Engineer: Which surface does this nanobody cover on the DUF4154 domain-containing protein from Acinetobacter?

The target sequence is: MLSQLATAGYTHNPYSLTLAILSYTKWNSQKPLFCVLEDRDVALVFQQEIQHKKYSFNVKSISERDLNNNSCDIIFFSQNISFAQQNNIIKNSFRPFMLSFTMNSTECEGLIIFCLYKRKDQYTFNLNLDSLSRSKLHIDPRVLLLAKNMEGI

The starting nanobody is: QVQLQESGGGLVQPGGSLRLSCTASESILLLYSMGWYRQISGKERELVARIKTQDGSTDYSDSVKGRFTITRDNTKNTVYLQMNSLKRGDTAVYYCNAIQGPYPSGGEIWGQGTQVTVSS

Structure prediction before any mutation:
């Protein structure tokens, strides 16, 4: 019987996990643009968490149509857009130094860099190394410890 | 996703001592810094002491210098605040704080707070 500290609320939150991952990325911008594709409710959740934890990201919900008119530093796909469509969006909108997240794939085979998924009531991720390499982003390798802790050992 | 658990608060007489503990749920090497803030009733939360996890360098507010000492134990993922020569003005809720990641611009993490009351 562990205390209730190691359970539930925080570790079940994919949005907190996303923001923790971003803490290991070296950003060139003082206020990176965090774009949530076509999901205003998810964008509001990120906005609250960003303000609460004092991150310096500028978050907004953005349509696919407006994506090429914005210089998004981060693109987050919630579950409302299929994985196939997400990859097409990235293919058509690729820019160096752009970090991408999805919740619609565990295998992370495609063009998206981080793929979040739920295992045994906790969120974790797989990382697509080829996509990361193409992005030219620098991510501190300690980010991988976030995945190991969530997979249970 | 690092969580912070505080302990060690309580009631103490002026001139007395307390030691606060804050344990992280993950390795503190994942963090840029850990430290303590306090909120005196009716005032804004203020820094008390901070330690950078990489090199152990410390920073103290002027009001506690010479009386409080922050230390760490990397093997227990814990930082301590030794509070000596306590004054009634030290009465506050003390919060553990950390910065996620290797950079000072990382996200803030807060504990739940522990009450310290200095009263005769």
């Amino acid at each position: 019987m562990l205390s209730q500290l190691a359970t539930a609320g925080y570790t079940h939150n994919p949005y907190s996990l996303t923001l923790a991952i971003l803490s290991y990325t070296k950003w060139n911008s003082q206020k990176p643009l965090f774009c949530v594709l076509e999901d205003r409710d998810v964008a509001l959740v990120f906005q609250q968490e960003i303000q609460h934890k004092k991150y310096s990201f500028n978050v907004k919900s953005i349509s696919e149509r407006d994506l090429n008119n914005n210089s998004c530093d981060i693109i987050f796909f919630s579950q409302n857009i299929s994985f196939a469509q997400q990859n097409n969006i990235i293919k058509n909108s690729f820019r160096p130094f752009m970090l991408s997240f999805t919740m619609n794939s565990t295998e992370c085979e495609g063009l998206i860099i981080f793929c979040l998924y739920k295992r045994k009531d906790q969120y974790t991720f797989n990382l697509n190394l080829d996509s990361l390499s193409r992005s030219k982003l620098h991510i501190d390798p300690r980010v991988l410890l976030l995945a190991k802790n969530m997979e249970g050992i | 996703q690092v969580q912070l658990q505080e302990s060690g608060g309580g009631l103490v007489q002026p001139g007395g001592s307390l030691r606060l503990s804050c344990t992280a749920s993950e390795s503190i090497l994942l963090l840029y810094s850990m430290g303590w803030y306090r909120q005196i009733s009716g005032k804004e939360r203020e820094l008390v002491a901070r330690i950078k996890t990489q090199d152990g360098s410390t920073d103290y507010s002027d009001s506690v210098k010479g009386r409080f000492t922050i230390t760490r134990d990397n093997t227990k993922n814990t930082v301590y605040l030794q509070m000596n020569s306590l004054k009634r003005g030290d009465t506050a809720v003390y919060y553990c704080n950390a910065i996620q990641g290797p950079y000072p611009s990382g996200g803030e993490i807060w504990g739940q707070g522990t009450q310290v009351t200095v009263s005769s």

Analyst: It covers helices and loops around target Y24, K53 and the stretch from D140 to M150. All structures and binding effects here are computed, and none is measured. Numbering is sequential along each chain, not by an antibody scheme.

Engineer: What does E26N+L30K do in CDR1?

Analyst: Predicted affinity is far lower. Binder E26 hydrogen-bonds to target N149, while binder L30 rests against target Y24 and L145. The mutant has no reliable pose, so neither edit can be singled out.

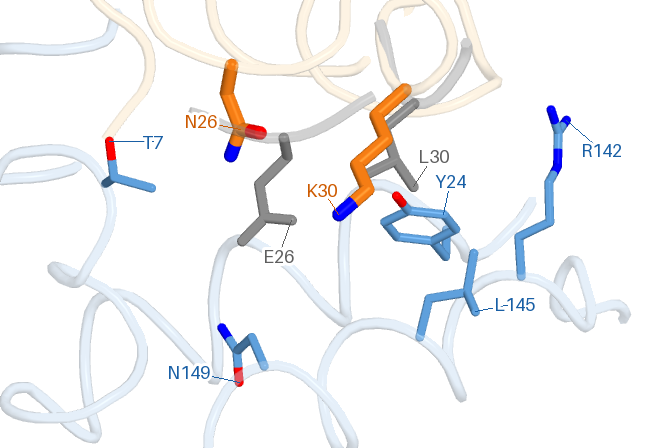
E26N+L30K near target Y24, L145 and N149, with old side chains gray, new ones orange and target residues blue. Each close-up shows one of several predicted models, with close polar atoms joined by dashes; some don't hold up in repeat predictions, and the text doesn't count them.

Engineer: And G101R, in CDR3?

Analyst: It is a much poorer predicted binder. The glycine only grazes target S23 and Y24, and arginine may not fit there, though the mutant cannot be placed confidently.

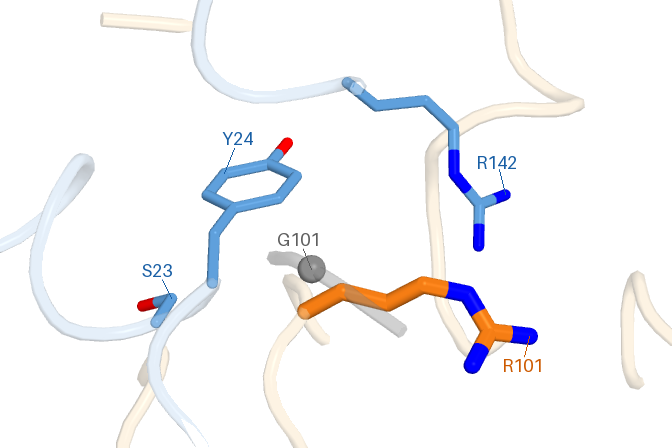
G101R overlaid on the baseline pose, beside target S23, Y24 and R142.

Engineer: What about K52D+Q100P, in CDR2 and CDR3?

Analyst: Predicted affinity is lower, and the pose changes. D52 forms a salt bridge with target R142, where lysine had no steady contact. Proline touches target Y55 but gives up glutamine's contacts with target A20, S23 and Y24, which may outweigh that gain. The starting design remains the baseline.

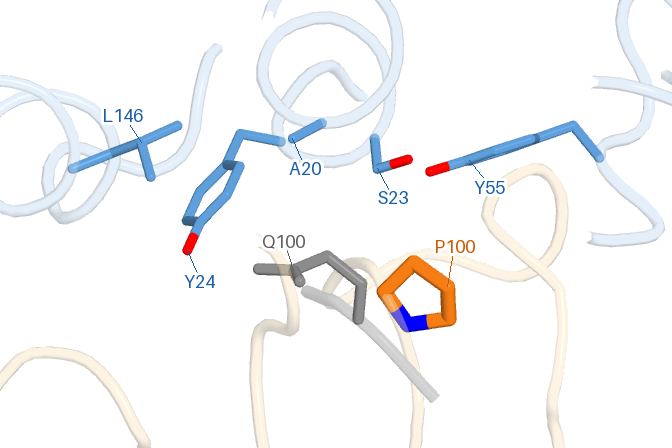
Q100P among target A20, S23, Y24 and Y55.

Engineer: How does L30R fare?

Analyst: It is a better predicted binder and becomes the baseline. The pose shifts, and position 30 leaves target Y24 and L145 for M150. Binder Q54 now meets target L145, binder L29 moves its backbone hydrogen bond from target R142 to N149, and binder Q100 loses a hydrogen bond to target Y24. The gain may come from this whole rearrangement.

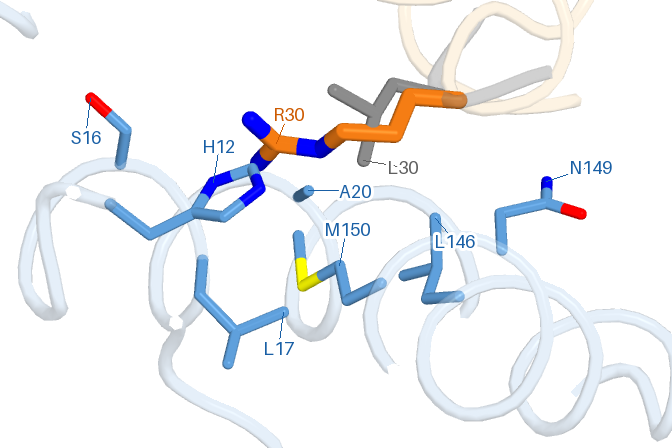
L30R with the old binder overlaid on the new pose, near target L146, N149 and M150.

Engineer: What happens with S27H+S105N, in CDR1 and CDR3?

Analyst: Predicted affinity is higher, and both edits are kept. S27 had no steady contact, whereas histidine lies against target M150 and hydrogen-bonds to the backbone of target I153. N105 retains serine's contacts with target S56 and F57 and also reaches W27 and the Q30 backbone. Binder R30 gains a hydrogen bond to the target K148 backbone, while binder L29 lets go of target N149. Either edit could be responsible.

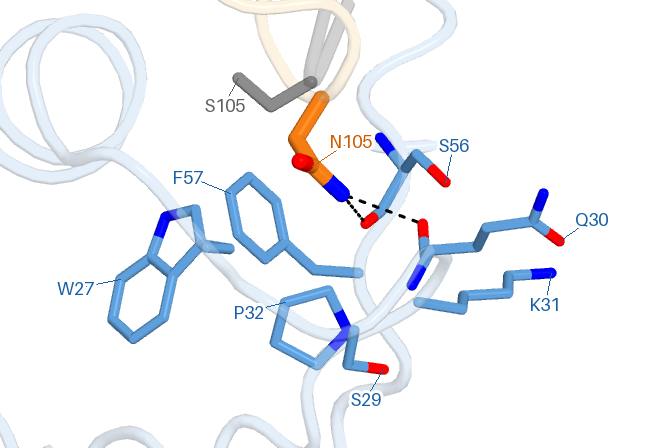
S105N beside target W27, Q30, S56 and F57.

Engineer: And L29R+G107N?

Analyst: That mutant is a far poorer predicted binder, with no dependable pose. L29 in CDR1 leans on target M150, and G107 in CDR3 skims target S23, K53 and Y55. Added charge at the first or bulk at the second could be the cause.

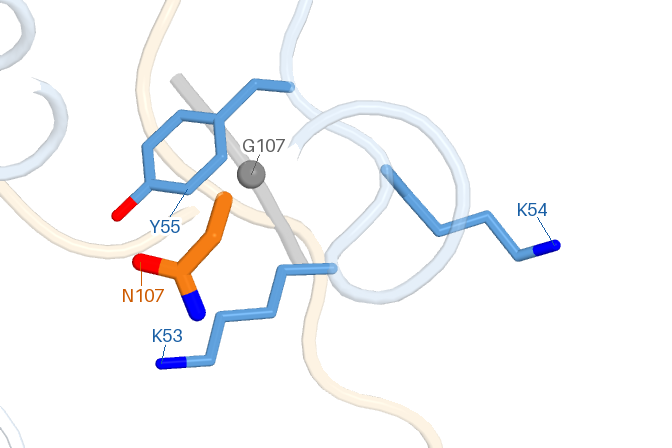
G107N near target K53, K54 and Y55.

Engineer: What does R30A+G107M give?

Analyst: Much lower predicted affinity, and an uncertain placement. Alanine cannot reproduce arginine's reach to target K148 and M150, and methionine may crowd the glycine's site. The two effects cannot be separated.

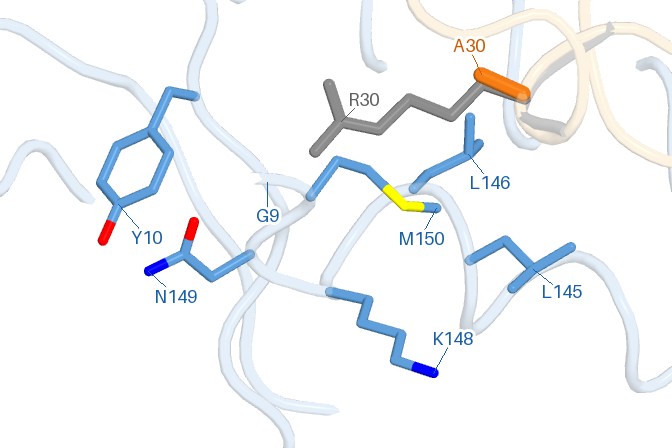
R30A overlaid on the baseline pose, near target Y10, K148 and M150.

Engineer: How about Q100I+N105D, both in CDR3?

Analyst: This is a better predicted binder and the new baseline. Isoleucine keeps the contact with target A20 and the backbone hydrogen bond to target Y24, and trades target S23 for Y55, plausibly a good neighbour for a nonpolar side chain. D105 loses asparagine's hydrogen bonds and only brushes target K54, Y55 and S56. In the binder's framework, Q1 picks up target E49 and K53, and V2 forms a backbone hydrogen bond with target A8. Neither edit can take sole credit.

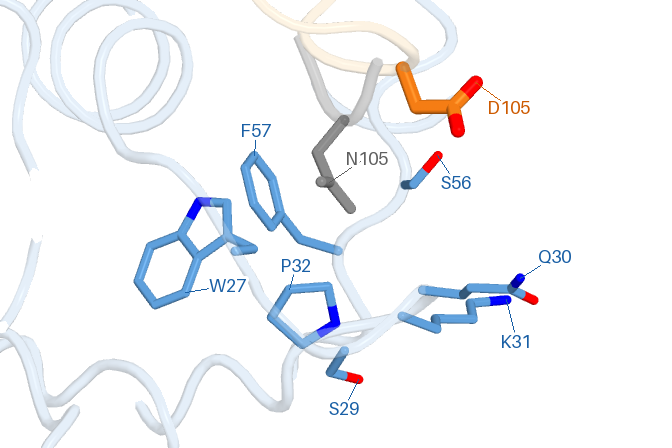
N105D beside target W27, Q30, S56 and F57.

Engineer: What about Y103A, in the same loop?

Analyst: Predicted affinity is far lower. The tyrosine lies across target Y24, T25 and K26 and hydrogen-bonds to target H138. Alanine removes both ring and hydroxyl, and no convincing pose remains, suggesting that Y103 is an anchor.

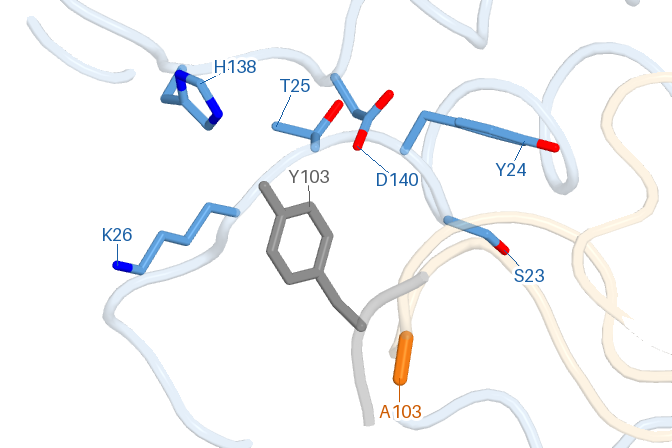
Y103A overlaid on the baseline pose, by target Y24, T25, K26 and H138.

Engineer: And L29F+Y32K, in CDR1?

Analyst: The pair makes a much poorer predicted binder, without a trustworthy pose. Binder L29 touches target M150, and binder Y32 sits against target R142. Phenylalanine may be too bulky, or lysine may be repelled by that arginine.

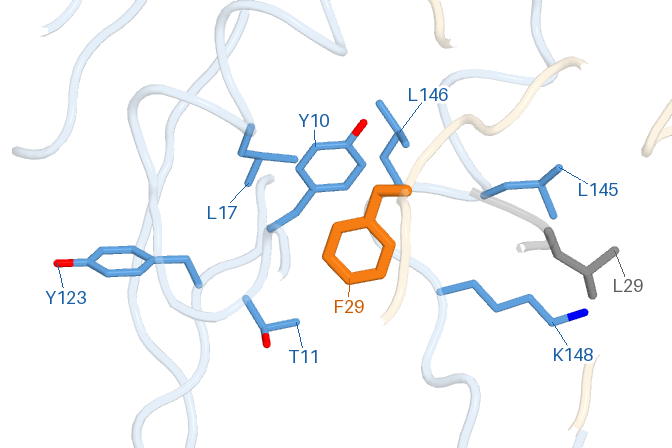
L29F overlaid on the baseline pose, near target Y10, L145 and L146.

Engineer: What does G101S do?

Analyst: It leaves predicted affinity far lower and the pose unresolved. Glycine's faint contacts with target S23 and Y24 do not explain this. Since small serine and large arginine both fare badly, the loop may need a backbone shape or a close approach that glycine allows.

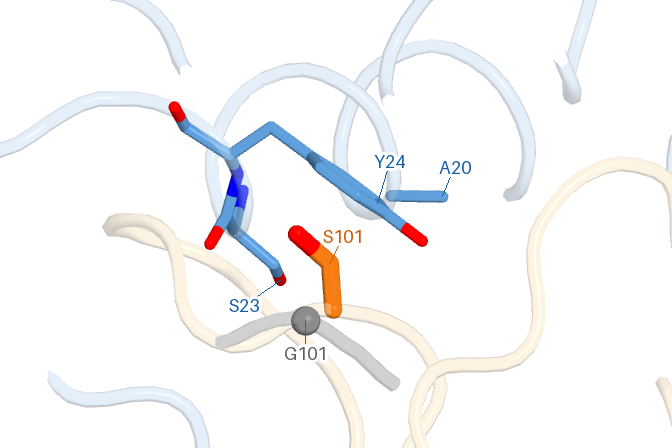
G101S overlaid on the baseline pose, beside target A20, S23 and Y24.

Engineer: How does Y103H compare with the baseline?

Analyst: It is a far poorer predicted binder and has no reliable placement. Histidine is aromatic but shorter, and perhaps cannot both cover target Y24 to K26 and reach target H138.

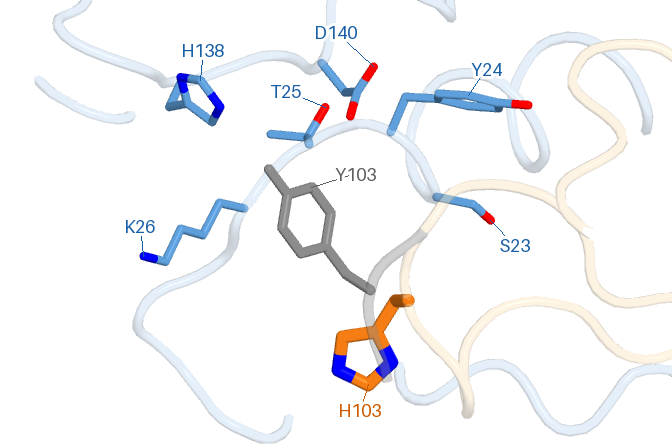
Y103H overlaid on the baseline pose, by target Y24, K26 and H138.

Engineer: And Y103Q+G106T?

Analyst: Predicted affinity is much lower, with no settled pose. Glutamine removes the ring that meets target Y24, and threonine may disturb the CDR3 backbone where G106 hydrogen-bonds to target S23. Losing tyrosine could suffice, so the effect of G106T is unclear.

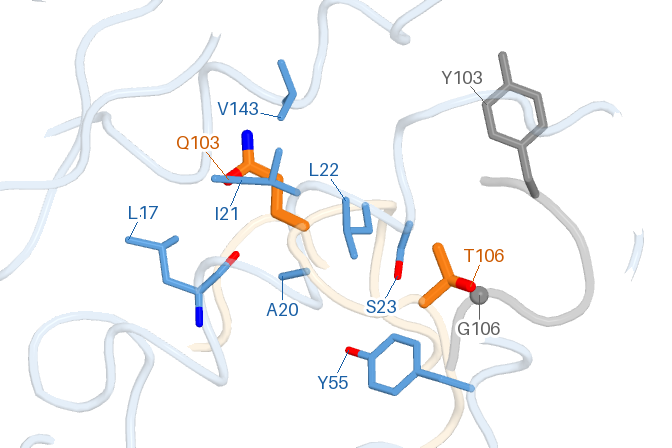
Y103Q+G106T overlaid on the baseline pose, near target A20, S23 and Y55.

Engineer: What happens with L29H?

Analyst: The mutant is a much poorer predicted binder. Leucine nestles against target M150, whereas histidine only grazes it and target L145. Binder H27 and R30 also lose hydrogen bonds to the target backbone at I153 and L145, respectively, so leucine probably helps seat CDR1.

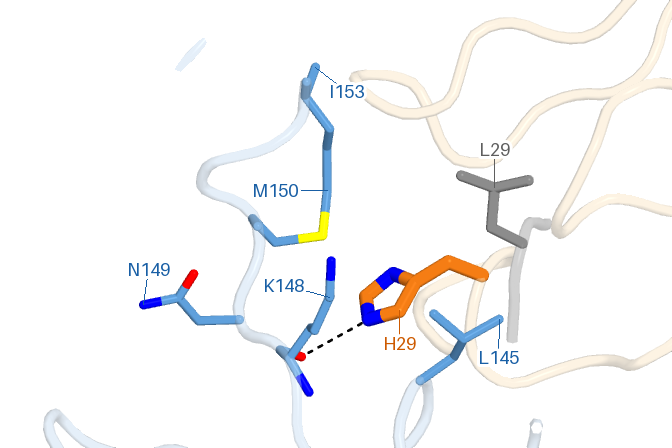
L29H near target L145, M150 and I153.

Engineer: What about Y32N+Y103L?

Analyst: Predicted affinity is far lower, and the placement is uncertain. Asparagine offers target R142 less surface than tyrosine does, and leucine's side chain cannot hydrogen-bond to target H138. Either loss may matter.

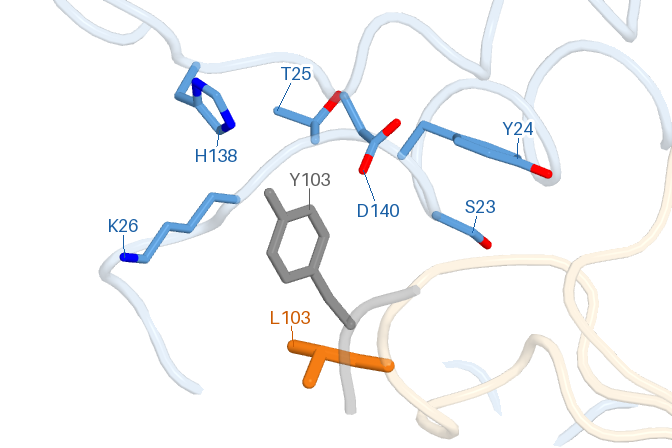
Y103L overlaid on the baseline pose, by target Y24, K26 and H138.

Engineer: Which design comes out best overall?

Analyst: The one carrying S27H+L30R+Q100I+S105D. It is a far better predicted binder than the start, with a confidently modelled interface.

Its sequence is: QVQLQESGGGLVQPGGSLRLSCTASEHILRLYSMGWYRQISGKERELVARIKTQDGSTDYSDSVKGRFTITRDNTKNTVYLQMNSLKRGDTAVYYCNAIIGPYPDGGEIWGQGTQVTVSS

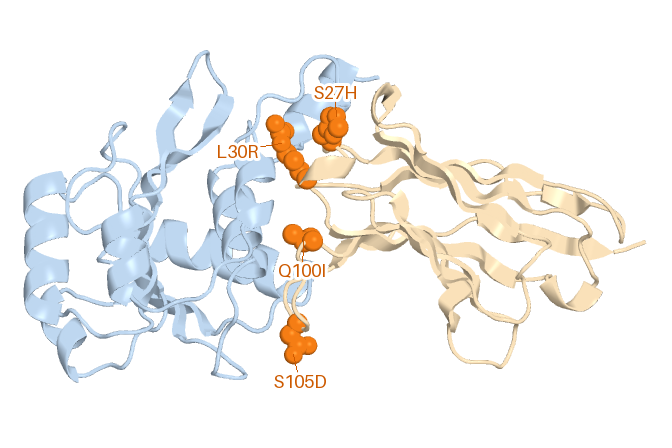
The whole final complex, with the target pale blue, the binder pale orange and side chains that differ from the start as orange spheres.

Engineer: What does this target want from a binder?

Analyst: In CDR3, the predictions favor tyrosine at 103, spanning target Y24 to K26 and bonding to target H138, and glycine at 101. Binder P102 meets target Y24 and D140, and binder E108 forms a salt bridge with target K54, though neither is varied here. Nonpolar I100 appears to suit target A20 and Y55, but its evidence is shared with D105.

In CDR1, they favor leucine at 29 against target M150 and arginine at 30, long enough to donate hydrogen bonds to the target backbone at L145 and K148. Binder H27 by target I153 and binder Y32 against target R142 have support only from paired edits.

They argue most clearly against replacing binder Y103, adding a side chain at G101 or putting histidine at L29. Larger residues at binder G106 and G107 also look risky, though less certainly, since each comes with another edit.